The starting design was a helical minibinder of 94 residues, set against a bacterial GIY-YIG nuclease family protein, or possibly one domain of it.

Target sequence: MERDTYKYHLKQGRKVVHKGITDDLDRREIEHQRNYPGARIQQVGRRTSRTAALKWEREGGKRSYRK

Starting binder sequence: SIRRRLLAAYERSSREAIRLGERILADLERRARGVPDDEDVQELIEDAEFSLEQLRRAVAAGGSERARDDAYTAVEHLGDFLDGLEAAIERLLQ

Predicted complex (target, then binder):
Amino acid sequence: MERDTYKYHLKQGRKVVHKGITDDLDRREIEHQRNYPGARIQQVGRRTSRTAALKWEREGGKRSYRK
Amino acid sequence: SIRRRLLAAYERSSREAIRLGERILADLERRARGVPDDEDVQELIEDAEFSLEQLRRAVAAGGSERARDDAYTAVEHLGDFLDGLEAAIERLLQ
């Protein structure tokens, strides 16, 4: 699978206000300004396949290393 | 937790945080060779390596507010990935 998907946190200051995935961090950051003015997007980990990114997103933005 | 240790080191200096992160990652990579191959372990190693590189880049970018925020974020992510990696290795040893 191609590694074409970013995982990210959206932050206002140091507060994480949203977690998501995208293929374009800059565009997604702009889209978020409507609901979260001034927020900055922060890439979480390396780019991954869309399937792996969707799994990460379903797990609340954390890897499945916790029980 | 590794996260707390890295943040404490970062408060003292960014160079200390990088060196501690490098040392902990190298130790966990060595310990990972003693457990069966595992996809989650490999992904955590790669994510930790990425976060360490982001920390290095942010520190090299200097003292701007953006660079400092990026460095702080990289420390948080690196710590979380290293804590996860340690837990994954320990689970595989049980």
């Amino acid at each position: 699978m191609e590694r074409d998907t970013y995982k990210y946190h959206l932050k206002q200051g140091r507060k994480v206000v949203h977690k998501g995935i995208t293929d374009d961090l800059d565009r997604r950051e702009i889209e978020h300004q409507r609901n979260y003015p001034g927020a900055r997007i922060q890439q979480v980990g390396r780019r991954t396949s869309r399937t792996a990114a969707l799994k990460w997103e379903r797990e609340g933005g954390k890897r499945s290393y916790r029980k | 937790s590794i996260r707390r240790r890295l943040l404490a080191a970062y408060e003292r200096s960014s160079r200390e945080a990088i060196r501690l992160g490098e040392r902990i990652l190298a130790d966990l990579e060595r310990r990972a060779r003693g457990v069966p191959d595992d996809e989650d372990v490999q992904e955590l190693i790669e994510d930790a390596e990425f976060s360490l590189e982001q920390l290095r880049r942010a520190v090299a970018a200097g003292g701007s507010e953006r660079a400092r925020d990026d460095a702080y974020t990289a420390v948080e992510h690196l710590g979380d990935f290293l804590d996860g990696l340690e837990a994954a290795i320990e689970r595989l040893l049980q």

All structures and outcomes described here were predicted by a model, and none was measured in an experiment.

The binder lay with helices 3 and 4 against a surface rich in lysine and arginine. On helix 3, Glu43 formed a salt bridge with the target's Arg63, and Glu46 with its Arg3 and Arg46. Asp47 paired with target Lys7 and Arg63, rested on Gly45 and hydrogen-bonded to the backbone of Arg46. The binder's Leu44 sat against target Arg63 and Tyr65, and its Phe50 covered target Gln43, Gly45 and Arg46.

On helix 4, Thr73 and Glu76 made polar contacts with the target's Lys11. The binder's Tyr72 leaned on target Arg14, His77 on Val44, Phe81 on Val44, Gly45 and Arg63, and Arg91 on Lys67. Binder Arg66 lay against target Arg40 despite their like charges.

## Design 1: Y10F

Y10F removed a hydroxyl from binder helix 1, and the design ranked about the same as the start. Neither tyrosine nor phenylalanine made a lasting contact with the target, so the hydroxyl probably had no part in the interface. The mutation was not kept.

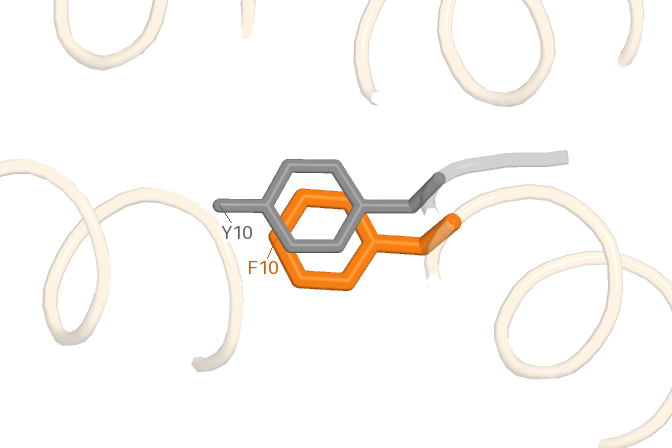
Y10F, with the old side chain in gray and the new one in orange; target residues, blue in these close-ups, are too distant to appear here. Dashes in these pictures mark polar contacts in a single prediction; only those that persist from model to model count as bonds in the text.

## Design 2: G84F

Putting a large ring on helix 4 with G84F left predicted binding essentially unchanged. Gly84 had only grazed the target's Tyr65, whereas Phe84 rested on its Ser64, and the pose shifted. Target Arg63 gained a salt bridge with binder Asp80 and a contact with His77, but also came near the like-charged binder Arg3. Meanwhile Asp47 lost its salt bridge to target Lys7, and Phe81 left target Val44. The gains and losses may have cancelled, and the start remained the best design so far.

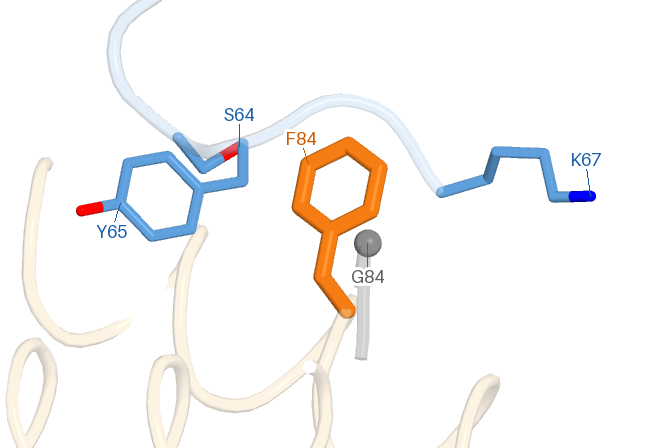
G84F beside the target's Ser64, Tyr65 and Lys67.

## Design 3: F81N

F81N, also on helix 4, was predicted to weaken binding and was dropped. Phe81 had spread its ring over the target's Val44, Gly45 and Arg63. With asparagine, the model could not place the binder reliably, so the new contacts are unknown. A small polar amide would be a poor cover for a valine and a glycine, which suggests that this spot favors a large nonpolar group.

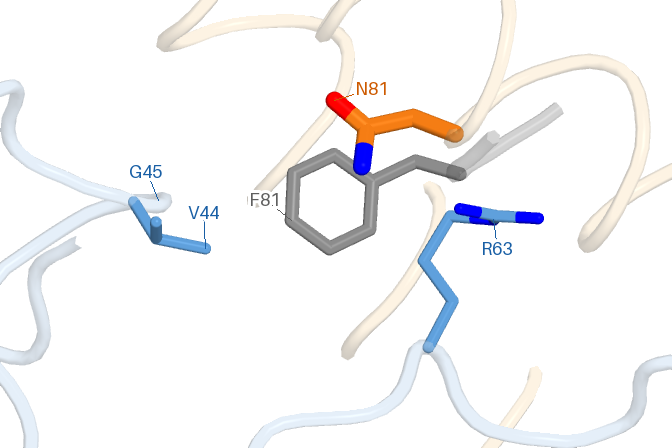
F81N with target residues Val44, Gly45 and Arg63.

## Design 4: D47A

The design with D47A on helix 3 ranked far worse than the start. Asp47 had bridged to the target's Lys7 and Arg63 while sitting on Gly45 and accepting a hydrogen bond from the Arg46 backbone. Alanine's methyl group can form neither salt bridges nor hydrogen bonds, and no dependable pose emerged. The loss of those polar interactions is the likely cause, and aspartate was retained.

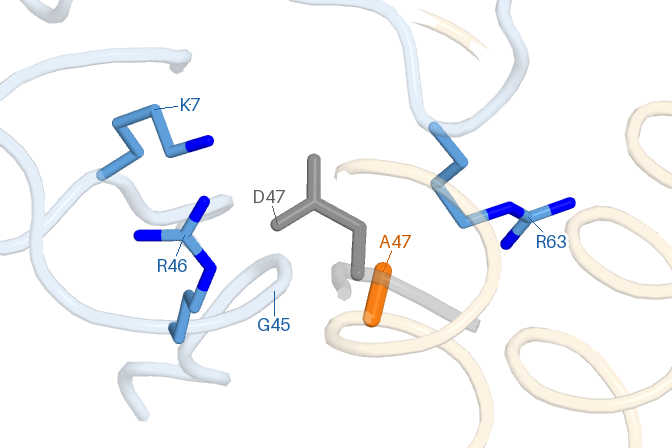
D47A among the target's Lys7, Gly45, Arg46 and Arg63.

## Design 5: D47L

D47L placed leucine at the same position and was predicted to weaken binding greatly. Again the binder's placement was uncertain. Leucine branches at the same carbon as aspartate, but offers nothing to a backbone NH or to the target's positive charges. Filling the space with nonpolar atoms apparently could not replace the carboxylate, and the mutation was discarded.

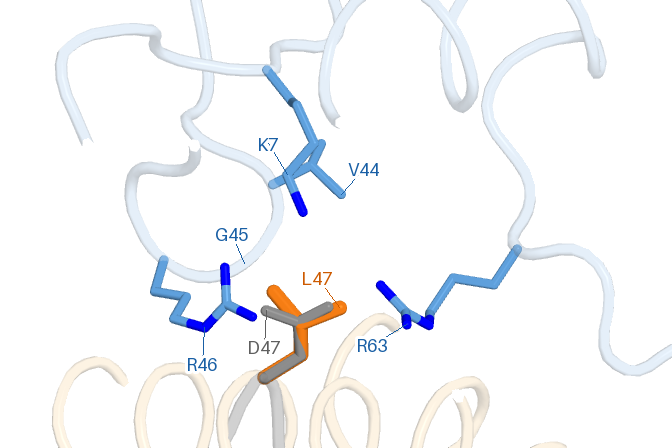
D47L, overlaid on the earlier design's pose, with target Lys7, Val44, Gly45, Arg46 and Arg63.

## Design 6: R23S

R23S on helix 2 made no appreciable difference to the ranking. The position had no stable contact with the target as either arginine or serine. Removing a positive charge might be expected to help against a basic partner, but this one was probably too far away to matter. The start stayed in place.

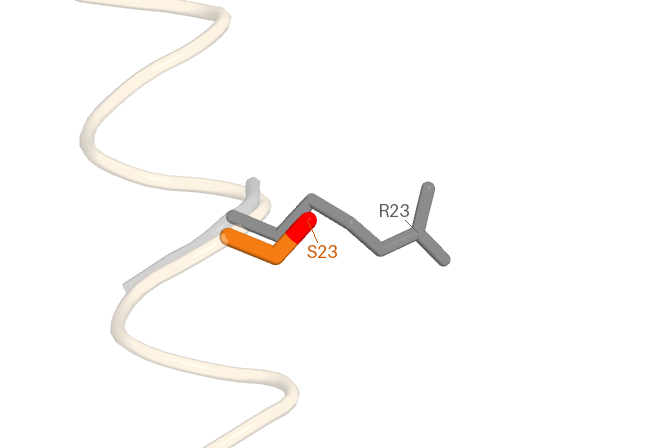
R23S, with no target residue near enough to be drawn.

## Design 7: F50R

With F50R on helix 3, predicted binding was much weaker. Phe50 had lain across the target's Gln43, Gly45 and Arg46, where the lack of a side chain on glycine lets a flat ring approach the backbone. The arginine variant had no trustworthy pose. It plausibly suffered both from losing the ring and from bringing a positive charge next to target Arg46, and it was not taken forward.

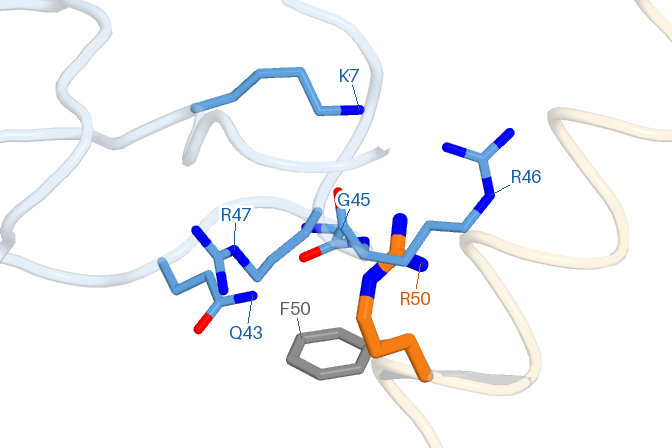
F50R, superimposed on the earlier design's pose, with target Lys7, Gln43, Gly45, Arg46 and Arg47.

## Design 8: D47K

D47K reversed a charge on helix 3, and the design ranked far below the start. The model found no convincing arrangement of the complex. Lysine cannot accept the hydrogen bond from the target's Arg46 backbone, and it would face Lys7 and Arg63 with a like charge. Since alanine and leucine also fared very badly, losing the aspartate may explain the result even without repulsion. Asp47 stayed.

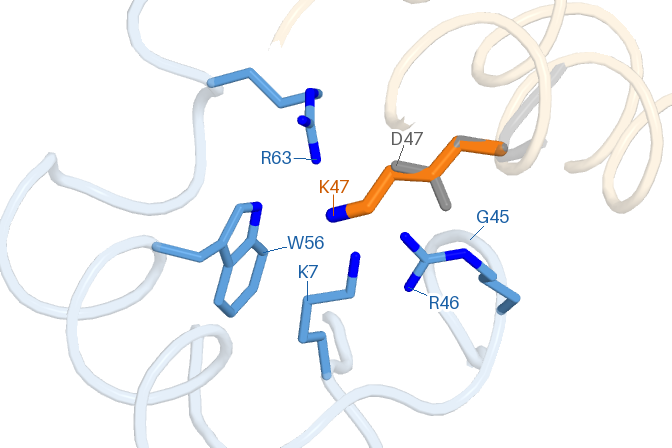
D47K, placed on the earlier design's pose, with target Lys7, Gly45, Arg46, Trp56 and Arg63.

## Design 9: G84N

The helix 4 mutation G84N ranked level with the start. Asparagine settled against the target's Tyr65, which glycine had only brushed. As with phenylalanine, fuller contact from this position brought no predicted benefit, and the mutation was left out.

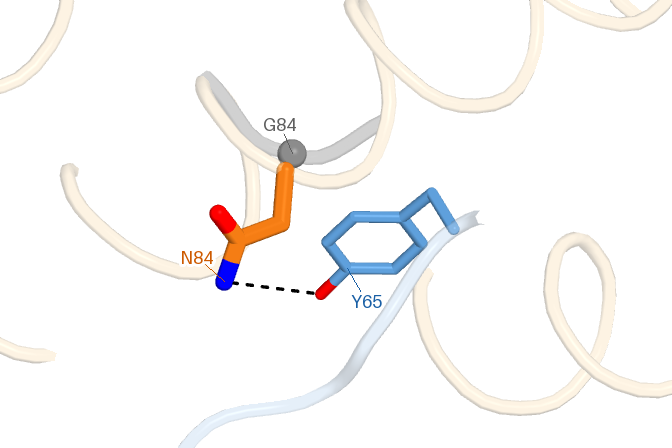
G84N next to the target's Tyr65.

## Design 10: D47E

D47E lengthened the helix 3 side chain by one methylene and was predicted to weaken binding, though less severely than the alanine, leucine and lysine substitutions. No reliable pose was obtained. Keeping the negative charge probably preserved some attraction to the target, but the longer chain may have carried the carboxylate out of position for the Arg46 backbone. Both charge and reach therefore seemed to matter, and the start remained the best design so far.

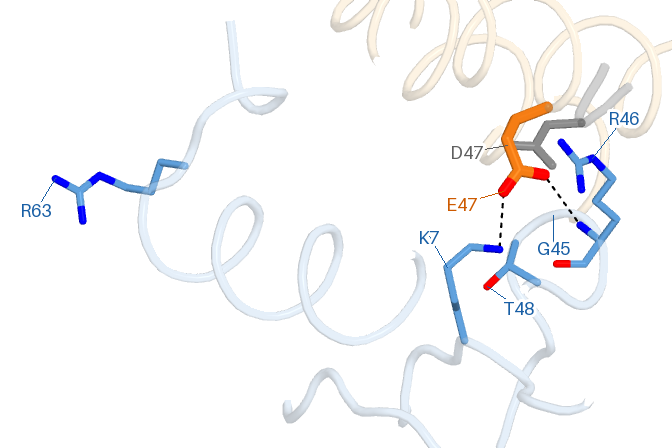
D47E with the target's Lys7, Gly45, Arg46, Thr48 and Arg63.

## Design 11: F50K

A large drop in rank followed F50K on helix 3. The ring that had covered target Gln43, Gly45 and Arg46 gave way to a flexible, charged chain, and the pose became uncertain. This echoed the arginine result, and phenylalanine was retained. Because both replacements were positive, they could not separate the cost of losing the ring from that of adding the charge.

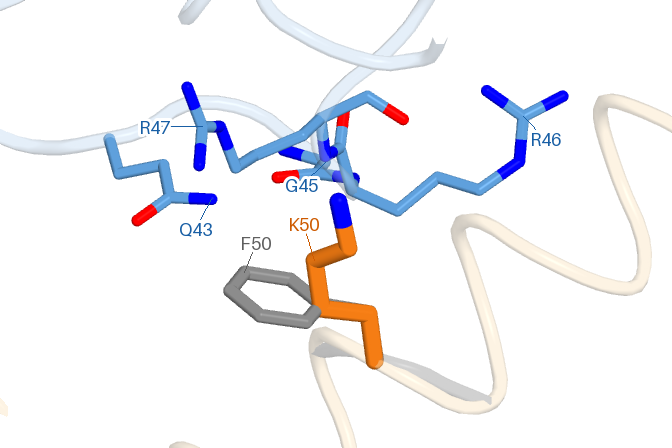
F50K, laid over the earlier design's pose, with target Gln43, Gly45, Arg46 and Arg47.

## Design 12: D80E

D80E on helix 4 was predicted neither to strengthen nor to weaken binding noticeably. Asp80 had no consistent partner, and the longer glutamate only just reached the target's Arg63. Elsewhere, binder Glu46 lost its salt bridge with target Arg46. Neither change seemed to count for much, and the mutation was not adopted.

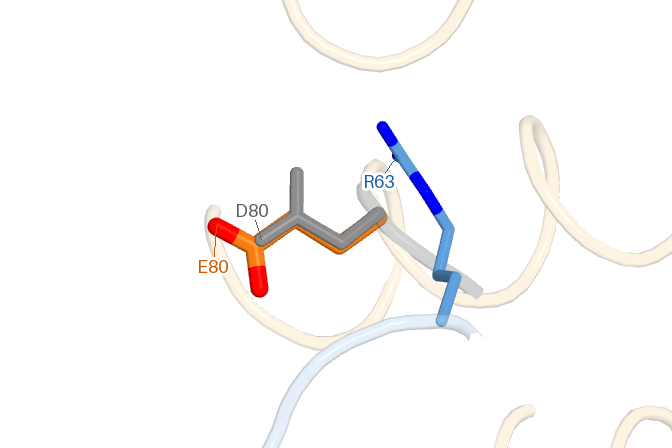
D80E near the target's Arg63.

## Design 13: G84A

After G84A on helix 4, the ranking stayed about where it was. Alanine skimmed the target's Tyr65 just as glycine had, while binder Glu46 lost both its packing and its salt bridge with target Arg46. Alanine usually suits a helix better than glycine, but no advantage showed here. Position 84 had tolerated small, polar and aromatic side chains alike, and it remained glycine.

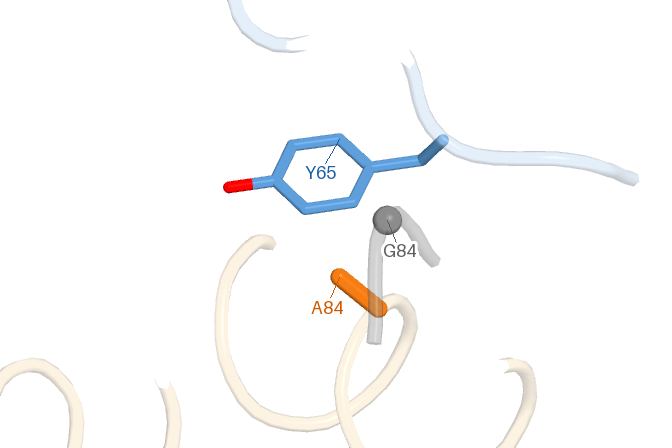
G84A alongside the target's Tyr65.

## Design 14: E65Q

E65Q exchanged an acid for an amide on helix 4 and was predicted to strengthen binding greatly. Neither Glu65 nor Gln65 held a contact with the target, but the pose shifted. Binder Gln54 gained a hydrogen bond to the backbone of target Gln43, and binder Asp69 came to rest on target Gly13 and Arg14. In exchange, binder Glu46 let go of target Arg46, and Asp47 lost its salt bridge with target Lys7.

The benefit presumably came through the new seating, although the contacts do not explain why this mutation produced it. The E65Q variant became the best design so far.

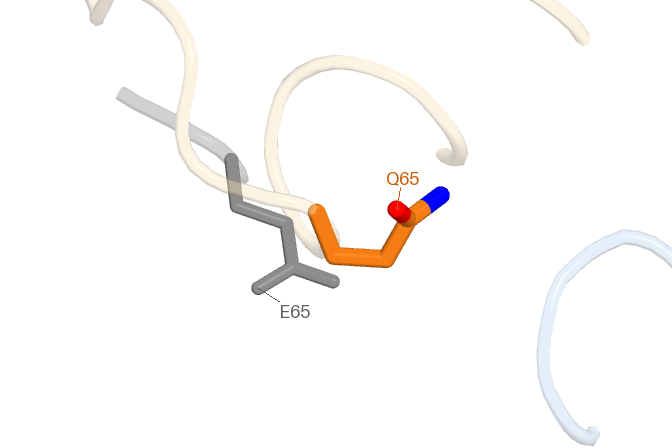
E65Q, which has no target residue close enough to be shown.

## Design 15: T73V

Added to the E65Q background, T73V on helix 4 ranked better. Thr73 had hydrogen-bonded to the target's Lys11 and lain against Lys11 and Gln42. Valine, nearly the same shape with a methyl in place of the hydroxyl, gave up the hydrogen bond, kept both packing contacts and also reached target Arg14. Binder Asp69 lost a salt bridge with that arginine.

Lysine and arginine have long hydrocarbon stems, and covering them with a nonpolar group was probably worth more than the lost polar interactions. The design with both E65Q and T73V became the best design so far.

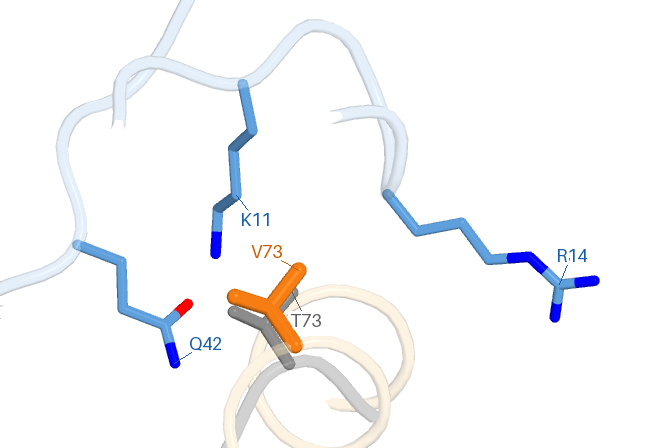
T73V with target residues Lys11, Arg14 and Gln42.

## Design 16: Y72F

Y72F on helix 4 ranked on a par with the double mutant. Both rings leaned on the target's Arg14, which suggests that the hydroxyl contributed little. Binder Asp80 gained a hydrogen bond to target Ser64, and Phe81 a contact with target Tyr65, without any clear predicted gain. Tyrosine was kept.

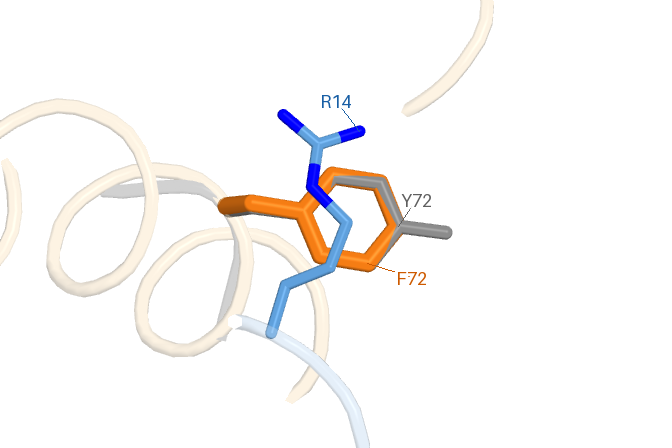
Y72F against the target's Arg14.

## Design 17: E43A

Shortening a helix 3 side chain with E43A had no real effect on predicted binding. Glu43 had paired with target Arg63 in the starting design, but had no persistent contact in the best design so far. Alanine made only a glancing contact with target Arg46. There was apparently little to lose or gain, and the mutation was not carried forward.

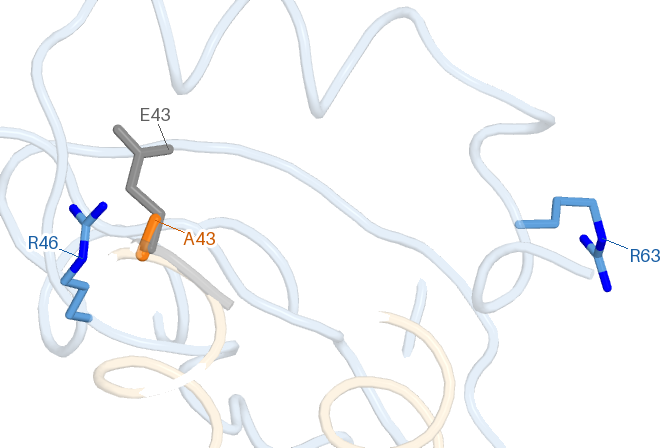
E43A near the target's Arg46 and Arg63.

## Design 18: E43L

E43L at the same position ranked much like the best design so far. Where glutamate had no regular partner, leucine lightly touched the target's Arg3. Binder Leu44 gained a contact with target Tyr65, and Asp80 met and hydrogen-bonded to target Ser64. As with Y72F, extra contacts on that part of the target did not lift the ranking, and Glu43 remained.

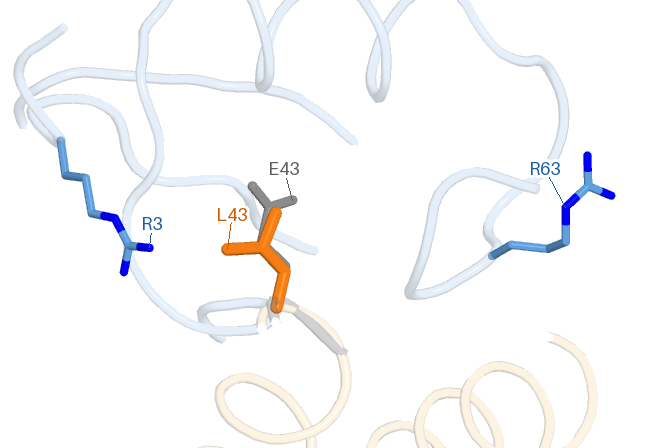
E43L with the target's Arg3 and Arg63.

## The final design and what the predictions favor

The best design overall carried E65Q and T73V. It ranked far better than the start, and its interface was modelled with confidence.

Final binder sequence: SIRRRLLAAYERSSREAIRLGERILADLERRARGVPDDEDVQELIEDAEFSLEQLRRAVAAGGSQRARDDAYVAVEHLGDFLDGLEAAIERLLQ

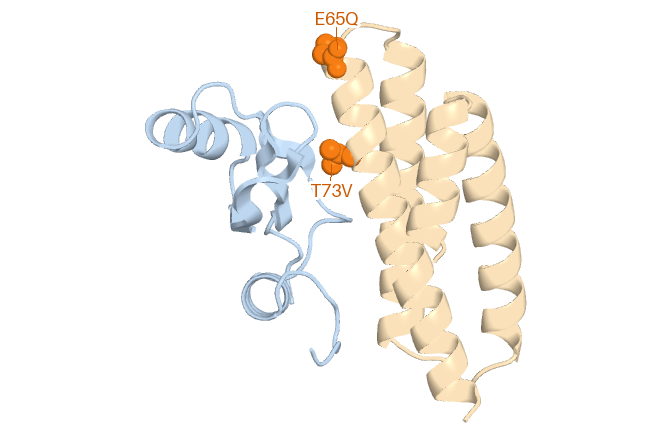
The whole final complex, with the target in pale blue, the binder in pale orange and the side chains changed by E65Q and T73V as orange spheres.

The predictions favored a binder built around the target's stretch from Gln43 to Arg46. Position 47 called for aspartate, a short acid that sat on target Gly45 and hydrogen-bonded to the Arg46 backbone. That hydrogen bond persisted in the final design while its salt bridges did not, so it may be the more important interaction. Phenylalanine was preferred at position 50, over target Gln43, Gly45 and Arg46, and at position 81, over Val44 and Gly45.

Nearby, valine was favored over threonine at position 73, against target Lys11, Arg14 and Gln42, and either ring tried at position 72 served against Arg14. Glutamine was strongly favored over glutamate at position 65, apparently indirectly. The final pose also paired binder Glu46 with target Arg3, Gln54 with the Gln43 backbone, Asp69 with Gly13 and Arg14, Asp70 with Lys11, and His77 with His9 and Val44, though none of these binder residues was tested by mutation.

The changes to avoid, by these predictions, were lengthening, neutralizing or reversing the acid at position 47, putting a positive side chain at 50, and putting a small polar one at 81. The substitutions tried at positions 10, 23, 43, 80 and 84 offered little, as did added contacts with the target's Arg63 to Tyr65. Although this surface is basic, the model favored well-placed backbone hydrogen bonds and close nonpolar packing over simply having more salt bridges.